# Mutating a minibinder against an AsnC family regulator

A leucine with an arginine as its next neighbour, an oily side chain beside a charged one, was the most distinctive residue of this site. It lay on a surface of helix and strand in the target, an AsnC family transcriptional regulator from Sphingomonadales.

Target sequence: MQLDEFDRGIIAALQEDARMPVAQVAERVALSATPVSRRIKRLEDEGVIRGYAPVLDPRRLGFELEAYVLINLVAHVDENIARFEQAIADNPYVIACHAVTGDMDYLVRVIARNVEHLSQITLRTLLRIPGVRDVKSIIVLETIKEDRAVPVEI

Starting binder, 67 residues: MTREEALERIREAYPDFSEKQQELVGIYEAMRDMDEEENEEGLDEIDEIYDSLTPEELVELFVRYGL

Folding the sequences together gives this model.
Amino acid sequence: MQLDEFDRGIIAALQEDARMPVAQVAERVALSATPVSRRIKRLEDEGVIRGYAPVLDPRRLGFELEAYVLINLVAHVDENIARFEQAIADNPYVIACHAVTGDMDYLVRVIARNVEHLSQITLRTLLRIPGVRDVKSIIVLETIKEDRAVPVEI
Amino acid sequence: MTREEALERIREAYPDFSEKQQELVGIYEAMRDMDEEENEEGLDEIDEIYDSLTPEELVELFVRYGL
């Protein structure tokens, strides 16, 4: 899919305020509301816009800790991978999981209410997933930057 | 590595850890060489030790060792 200047302008506006009314988006990109609505729907249908969600602050919801957890599996066989990925998908305190390059197999992002909760997630849950050999936690001390915007060339 | 070898390494590397902290980490490191059945026993032992740790001891394990 190729994005034109109007598509990029619409995306930029929605990244600034996803609740921006179509009329206001239209004014910003110098189109009428009807073509803007059609372009937004096309961007959604083609997967450029994957959805809309509130951006939440976990600390205000009682999650005082964030950690990145490196995980190794005992063996990289399909059954172990499937069991691990299912267990990750079922865990609401795991908010991201990536298969990564290097000496570790996965990088997992975890939020926890406190240190006791973090230990329950890592030692009593993640480490108990069949096929998991090693769990190493990296606690986030401070978030310097966290931005969900994707640069859009205008 | 055996549990005794792991415990000796941990005592040398973290001599100021409590006995409970050293035991927990020693079991964890020895588990890397165990099969799945042996791992289950090690996990149960870790759970028991975990329940006896103070919050401060638990923080030290995450911050200094990286559990």
């Amino acid at each position: 899919m190729q994005l034109d200047e109007f598509d990029r302008g619409i995306i930029a506006a929605l990244q600034e305020d996803a609740r921006m009314p179509v009329a206001q988006v239209a004014e910003r990109v110098a189109l009428s509301a009807t073509p803007v609505s059609r372009r937004i729907k096309r961007l959604e249908d083609e997967g450029v816009i994957r959805g809309y969600a509130p951006v939440l602050d976990p600390r205000r919801l009682g999650f005082e800790l964030e950690a990145y957890v490196l995980i190794n599996l005992v063996a990289h066989v399909d059954e172990n991978i499937a069991r691990f990925e299912q267990a990750i998908a079922d865990n609401p305190y795991v908010i991201a999981c990536h298969a990564v390059t290097g000496d570790m197999d996965y990088l997992v992002r975890v939020i926890a209410r406190n240190v006791e909760h973090l230990s329950q997630i890592t030692l009593r849950t993640l480490l108990r997933i069949p096929g998991v050999r090693d769990v190493k936690s990296i606690i986030v001390l401070e978030t310097i930057k966290e931005d969900r915007a994707v640069p859009v060339e205008i | 590595m055996t549990r005794e070898e792991a415990l000796e390494r941990i005592r040398e590397a973290y001599p100021d850890f409590s006995e409970k902290q050293q035991e927990l980490v020693g079991i964890y490191e020895a588990m890397r060489d165990m099969d799945e059945e042996e791992n289950e026993e090690g996990l149960d032992e870790i759970d028991e030790i975990y329940d006896s740790l103070t919050p401060e001891e638990l923080v030290e394990l995450f911050v200094r060792y990286g559990l």

Every structure and every effect on binding described here was predicted by computation, and none was measured. Each candidate was made from the best design up to that point, called the parent sequence, and all mutations were in the binder.

## Leu58Gln/Phe62Thr/Tyr65Gln/Leu67Ser

The first candidate put polar side chains in place of Leu58, Phe62 and Tyr65 in helix 4 and Leu67 in the terminal loop. Their contacts were unknown, because the starting binder could not be placed reliably on the target. The variant was predicted to bind less tightly than the parent sequence. Its placement was also uncertain, although losing so much hydrophobic surface plausibly left it less to bury.

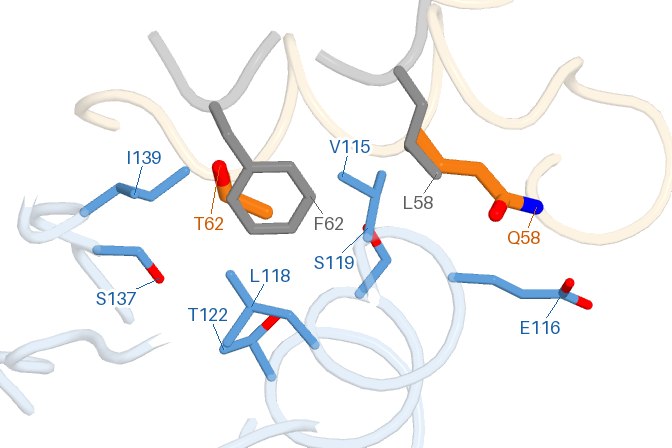
Phe62Thr and Leu58Gln near target Val115, Ser119 and Ile139, with old side chains in gray, new ones in orange and target residues in blue. Only one of the repeated predictions is pictured each time, with dashes for its possible hydrogen bonds; the text counts only contacts that most of the models share.

## Arg32Tyr/Asp47Arg

Arg32 in helix 2 became aromatic, and Asp47 in helix 3 had its charge reversed; neither had a known partner. With these mutations made, the binder was expected to bind worse. No dependable model of the complex emerged to assign the loss to either.

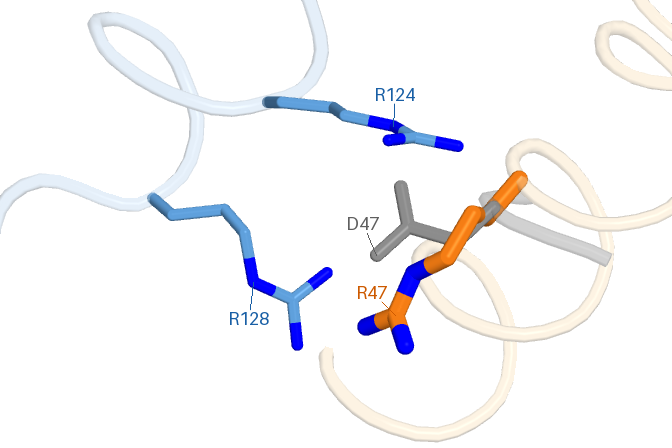
Asp47Arg with target Arg124 and Arg128.

## Leu43Gly

Leu43 in helix 3, its contacts likewise unresolved, lost its side chain. This mutation undermined the predicted interaction. The binding geometry remained unclear, but glycine both removes packing surface and destabilizes helices, and either could have mattered.

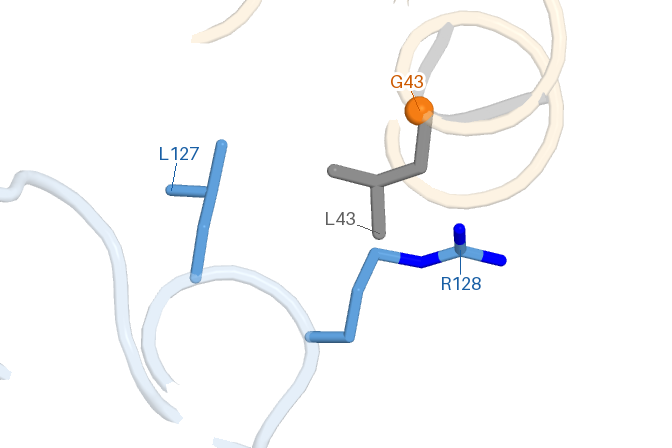
Leu43Gly with target Leu127 and Arg128.

## Glu36Pro/Glu40Lys/Asp47Asn/Phe62Val

Three acidic residues of helix 3 were replaced along with Phe62, all without established contacts. One would have expected this variant to bind about as tightly as the parent sequence, which was retained. The candidate could, however, be placed: Pro36 rested on target Val74, and Val62 on target Val115 and Ile139. Asn47 grazed target Leu123, Arg124 and Arg128, while Lys40 found no lasting partner. A better-defined complex thus did not guarantee stronger predicted binding.

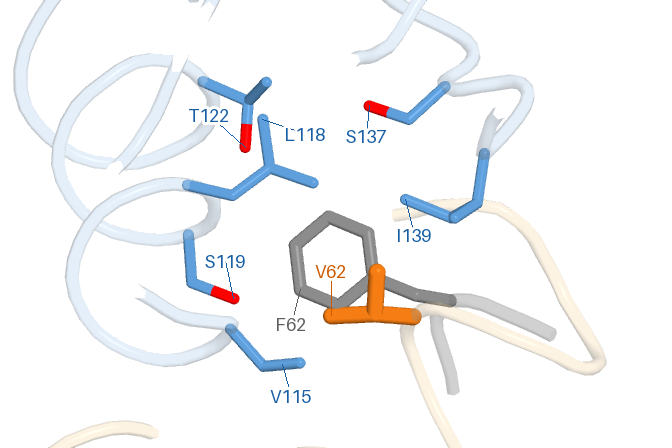
Phe62Val with target Val115, Leu118 and Ile139.

## Asp44Asn

Asp44 in helix 3, with no assignable partner, became its neutral amide counterpart. The modelled complex held about as tightly as that of the parent sequence, and the mutation was dropped. The binder's position stayed uncertain, so little could be learned about this charge.

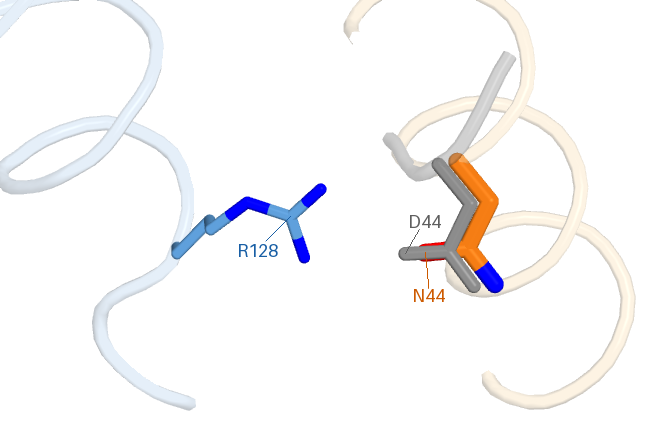
Asp44Asn with target Arg128.

## Phe62Asp/Leu67Ala

Phe62 became acidic and Leu67 was shortened, again from unknown contacts. Once both changes were made, the binder was predicted to bind worse. No trustworthy placement resulted, though the loss fitted the idea that this end of the binder needed hydrophobic surface.

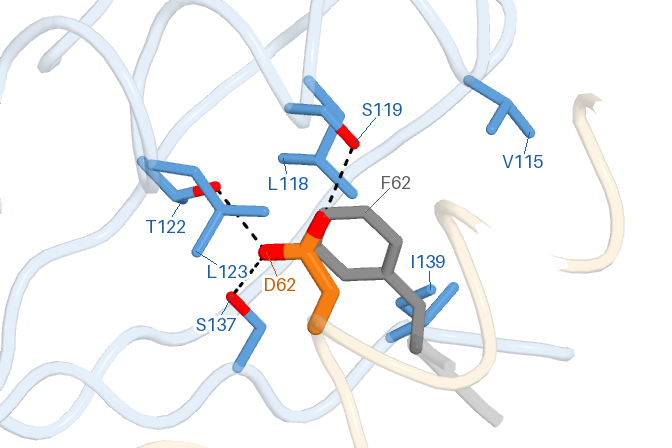
Phe62Asp with target Val115, Leu118, Leu123 and Ile139.

## Arg32Tyr/Asp44Tyr/Asp47Glu/Leu58Trp

This candidate added an aromatic ring to each of helices 2, 3 and 4 and lengthened the acid at position 47. None of the old residues had defined contacts. Together the mutations weakened the computed interaction, and without a credible arrangement of the two proteins the cause remained open.

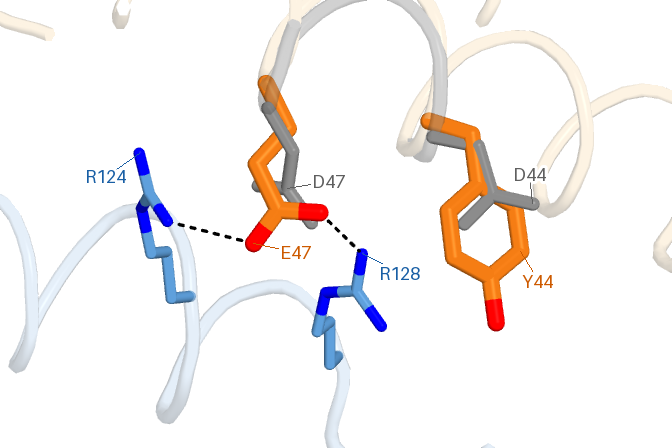
Asp47Glu and Asp44Tyr with target Arg124 and Arg128.

## Leu43Gln/Asp44Glu/Asp51Lys/Gly66Tyr

Leu43, Asp44 and Asp51 in helix 3 changed together with Gly66 in the terminal loop, their partners all undetermined. The variant was expected to bind more weakly than the parent sequence. It too had no settled position. As with Leu43Gly, a loss accompanied removal of the leucine, but here the other mutations could have been responsible.

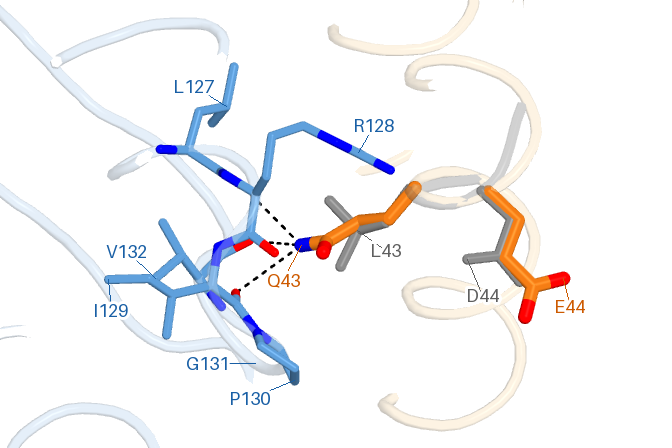
Leu43Gln and Asp44Glu, with the old binder laid onto the new pose, near target Leu127, Arg128 and Pro130.

## Arg32Gln

Arg32 in helix 2, still without a known contact, became neutral glutamine. The complex was predicted to be about as tight as before, and the starting design remained the parent sequence. No reliable contacts were available to explain the tolerance.

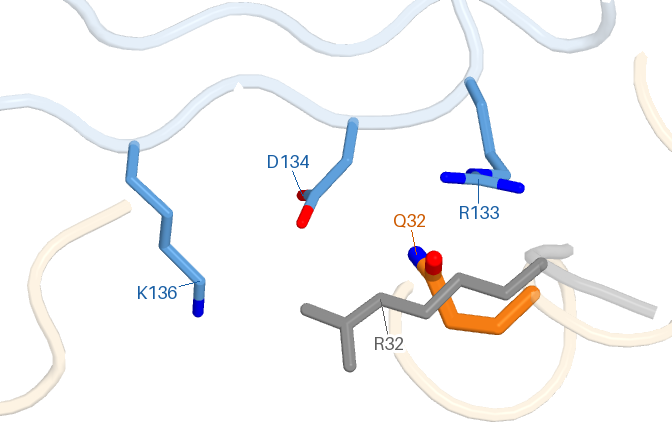
Arg32Gln with target Arg133, Asp134 and Lys136.

## Asn39Arg

Asn39 in helix 3, whose contacts were equally uncertain, became a long, positively charged arginine. With this mutation, the binder was predicted to bind better, and the candidate became the parent sequence.

The complex was now well defined. Arg39 hydrogen-bonded to the backbone of target Leu127, Val132 and Arg133 and lay against Arg133. A guanidinium group can donate hydrogen bonds to several carbonyl oxygens at once, which probably anchored the binder where the target passed from helix to strand. Backbone recognition would also explain why a positive side chain suited an arginine-rich site.

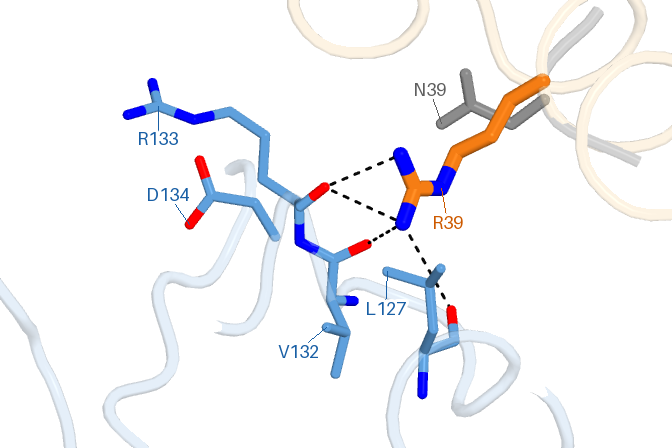
Asn39Arg with target Leu127, Val132 and Arg133.

## Tyr50Leu

Tyr50 in helix 3, here changed to leucine, had hydrogen-bonded to target Ser119 and packed against Ser119 and Arg124. The mutation greatly reinforced the predicted interaction and was carried forward.

Leu50 nestled against target Leu123 and Arg124, and binder Phe62 also gained contact with Leu123. Meanwhile, binder Asp47 lost its salt bridge and backbone hydrogen bond to target Arg124, and binder Leu58 lost contact with target Ser119. The smaller, nonpolar side chain presumably allowed a closer fit around Leu123, worth more than the polar interactions surrendered.

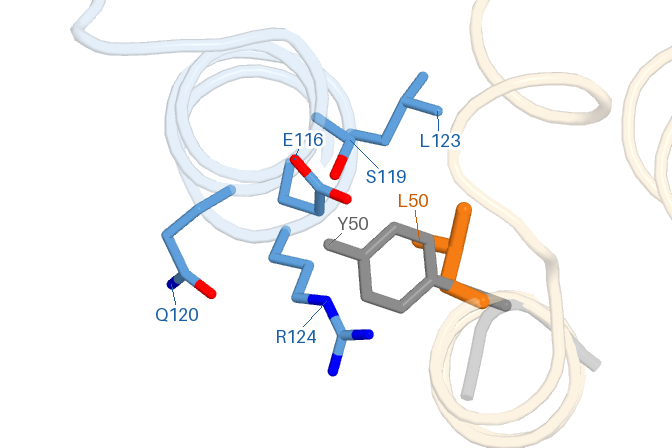
Tyr50Leu with target Ser119, Leu123 and Arg124.

## Val59Thr/Phe62Tyr

Both mutations introduced hydroxyl groups into helix 4. Val59 had leaned on target Val115, while Phe62 had covered target Val115, Leu118, Ser119, Leu123, Ser137 and Ile139. One would have expected this variant to bind more tightly than the parent sequence, which it replaced.

Tyr62 kept that packing, except with Leu123, and added hydrogen bonds to target Thr122 and the backbone of target Ser119. Thr59 only brushed Val115, and a backbone hydrogen bond between binder Gly66 and target Ser137 disappeared. A packed ring with a satisfied hydroxyl offered a plausible explanation, but neither mutation was tested alone.

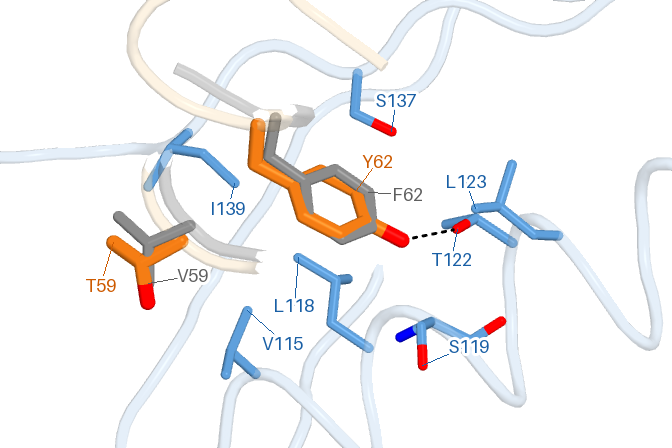
Phe62Tyr and Val59Thr with target Val115, Ser119, Thr122 and Ile139.

## Met31Val

Met31 in helix 2, which had made only glancing contact with target Leu127, was shortened to valine. The resulting complex was computed to be tighter, and this candidate became the parent sequence.

Val31 itself had no persistent target contact. Nearby, binder Tyr28 gained packing with target Leu123, binder Arg32 with target Asp134, and binder Asp33 formed a salt bridge to target Arg133. The backbone of binder Leu67 lost its hydrogen bond to target Ser137. The benefit seemed indirect, perhaps because a shorter side chain let helix 2 settle closer.

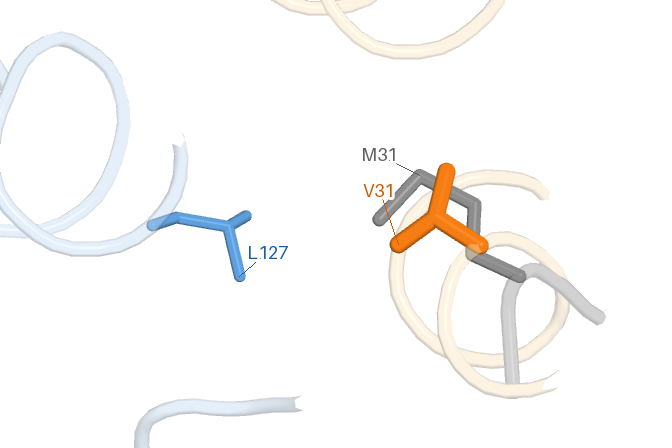
Met31Val with target Leu127.

## Pro55Ala

Pro55 in helix 4 had rested against target Glu116. With alanine in its place, the binder was predicted to bind about equally well, so the parent sequence stood. Ala55 made only faint contact with target Val115 and Glu116, suggesting that the proline's packing had contributed little.

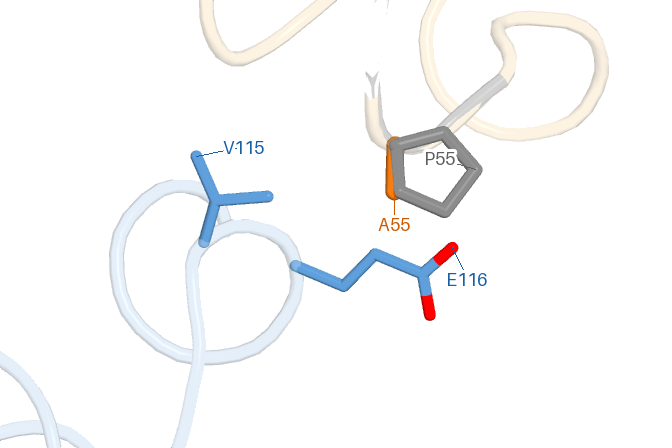
Pro55Ala with target Val115 and Glu116.

## Val63Leu

Val63 in helix 4, which had no regular target partner, was extended to leucine. The mutation left the modelled interaction essentially undisturbed and was not kept. Leu63 did reach target Ile139, but this extra hydrophobic contact was apparently too peripheral to matter.

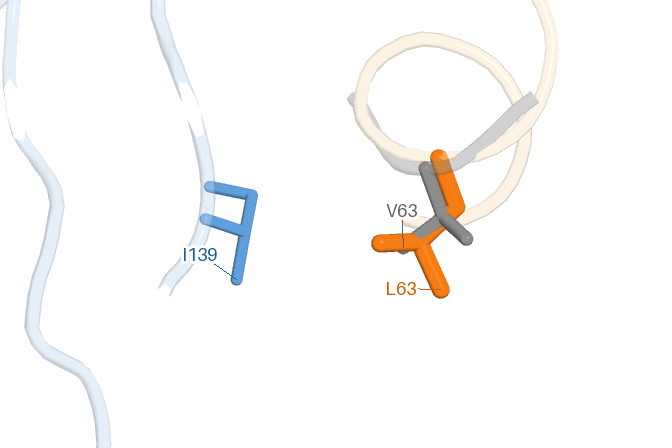
Val63Leu with target Ile139.

## Glu23Arg/Asp35Asn

Glu23 in helix 2 became positive and Asp35 in the following loop became neutral; neither had consistently touched the target. The variant was expected to bind about as tightly as the parent sequence and was set aside. The new side chains also stayed out of the interface, which probably explained why their charges made little difference.

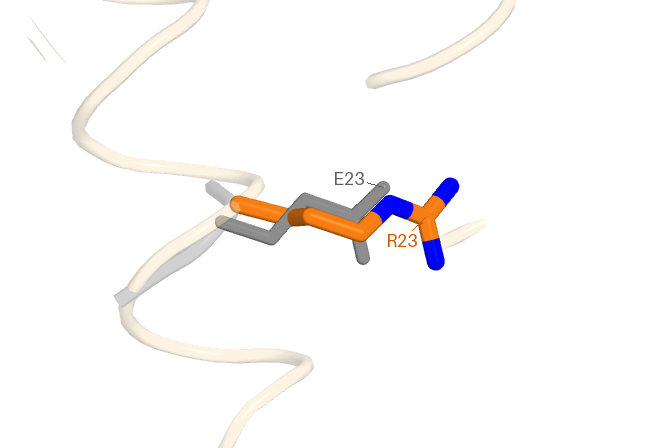
Glu23Arg, with no target residue close enough to be drawn.

## Glu8Ala

Glu8 in helix 1, with no stable target contact, was trimmed to alanine. The predicted complex was about as tight as that of the parent sequence, which stayed in place. Ala8 did not engage the target either, consistent with a position outside the binding surface.

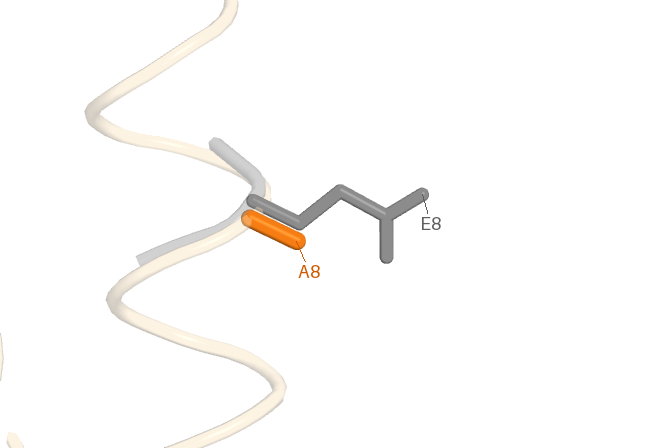
Glu8Ala, with no target residue near enough to appear.

## Leu50Val

Leu50 in helix 3, by now packed against target Ser119, Leu123 and Arg124, was shortened to valine. After this change, the binder was expected to bind about equally well, and leucine was retained.

Val50 merely skimmed Ser119 and Leu123, and binder Leu58 lost its packing with target Glu116 and Ser119. However, binder Tyr28 gained packing with target Val135, and binder Asp47 recovered its salt bridge to target Arg124. These gains may have offset the looser fit.

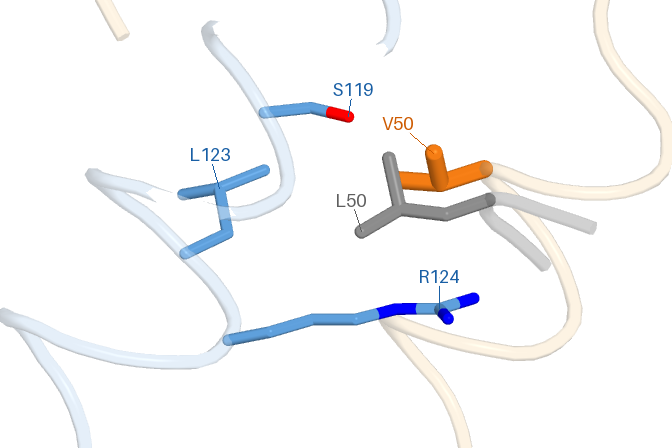
Leu50Val with target Ser119, Leu123 and Arg124.

## Glu23Arg/Val25Ala/Tyr28His/Pro55Ala

Three mutations in helix 2 accompanied Pro55Ala in helix 4. Glu23 and Val25 had lacked steady partners, Tyr28 had packed against target Leu123 and hydrogen-bonded to the backbone of target Val135, and Pro55 had touched target Glu116. The combination reinforced the predicted interaction and was adopted.

His28 preserved the bond to Val135 without the Leu123 packing. Arg23 and Ala25 remained unengaged, and Ala55 lightly touched target Val115 and Glu116. Elsewhere, binder Val31 met target Asp134, binder Ile46 met target Leu123, and binder Tyr62 added a hydrogen bond to the backbone of target Leu118, while binder Asp33 lost its salt bridge to target Arg133. Glu23Arg and Pro55Ala had appeared in neutral candidates, which hinted at a role for Val25Ala or Tyr28His, but no variant isolated either.

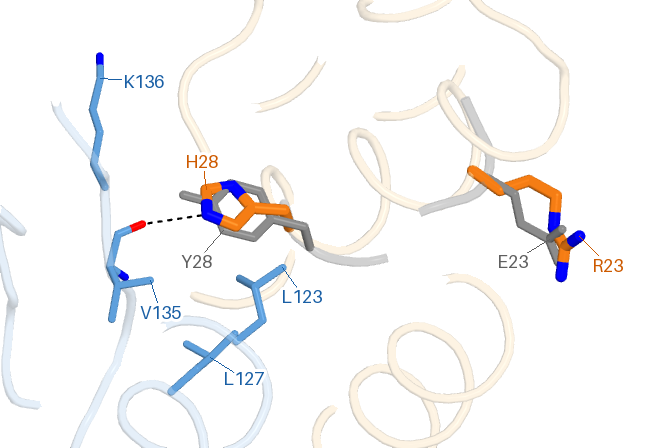
Tyr28His and Glu23Arg with target Leu123, Leu127, Val135 and Lys136.

## The resulting design and its interface

That last candidate was the best overall, and it was predicted to bind far better than the starting design. It carried Glu23Arg/Val25Ala/Tyr28His/Met31Val/Asn39Arg/Tyr50Leu/Pro55Ala/Val59Thr/Phe62Tyr.

Final sequence: MTREEALERIREAYPDFSEKQQRLAGIHEAVRDMDEEEREEGLDEIDEILDSLTAEELTELYVRYGL

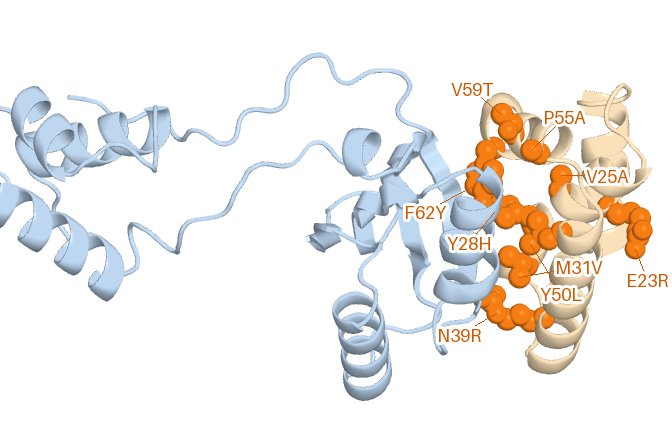
The whole final complex, with the target in pale blue, the binder in pale orange and side chains that differ from the start as orange spheres.

## What this target wanted from a binder

The predictions most clearly favored arginine at binder position 39, reaching the backbone of target Leu127, Val132 and Arg133, and a compact aliphatic side chain at position 50, beside target Leu123. Leucine there was far preferable to tyrosine, and valine did about as well as leucine.

In helix 4, the favored designs placed Tyr62 over target Val115, Leu118 and Ile139, hydrogen-bonded to Thr122 and the nearby backbone, with binder Leu58 and the terminal Leu67 adding hydrophobic packing. In helix 2, the predictions preferred valine to methionine at position 31, while His28 bonded to the backbone of target Val135 and Arg32 lay against target Arg133 and Asp134.

Along helix 3, Leu43 packed against target Leu127 and Arg128, and Ile46 against target Leu123. Binder Asp44 and Asp47 paired with target Arg128, and binder Asp51 with target Arg124, although the value of these acids was not tested once the parent sequence had a defined position.

The predictions argued against glycine at position 43 and against combinations that stripped hydrophobic side chains from positions 62 and 67, with the caution that those complexes were poorly defined. They gave no reward for merely changing charges outside the interface or for extending position 63 to reach target Ile139.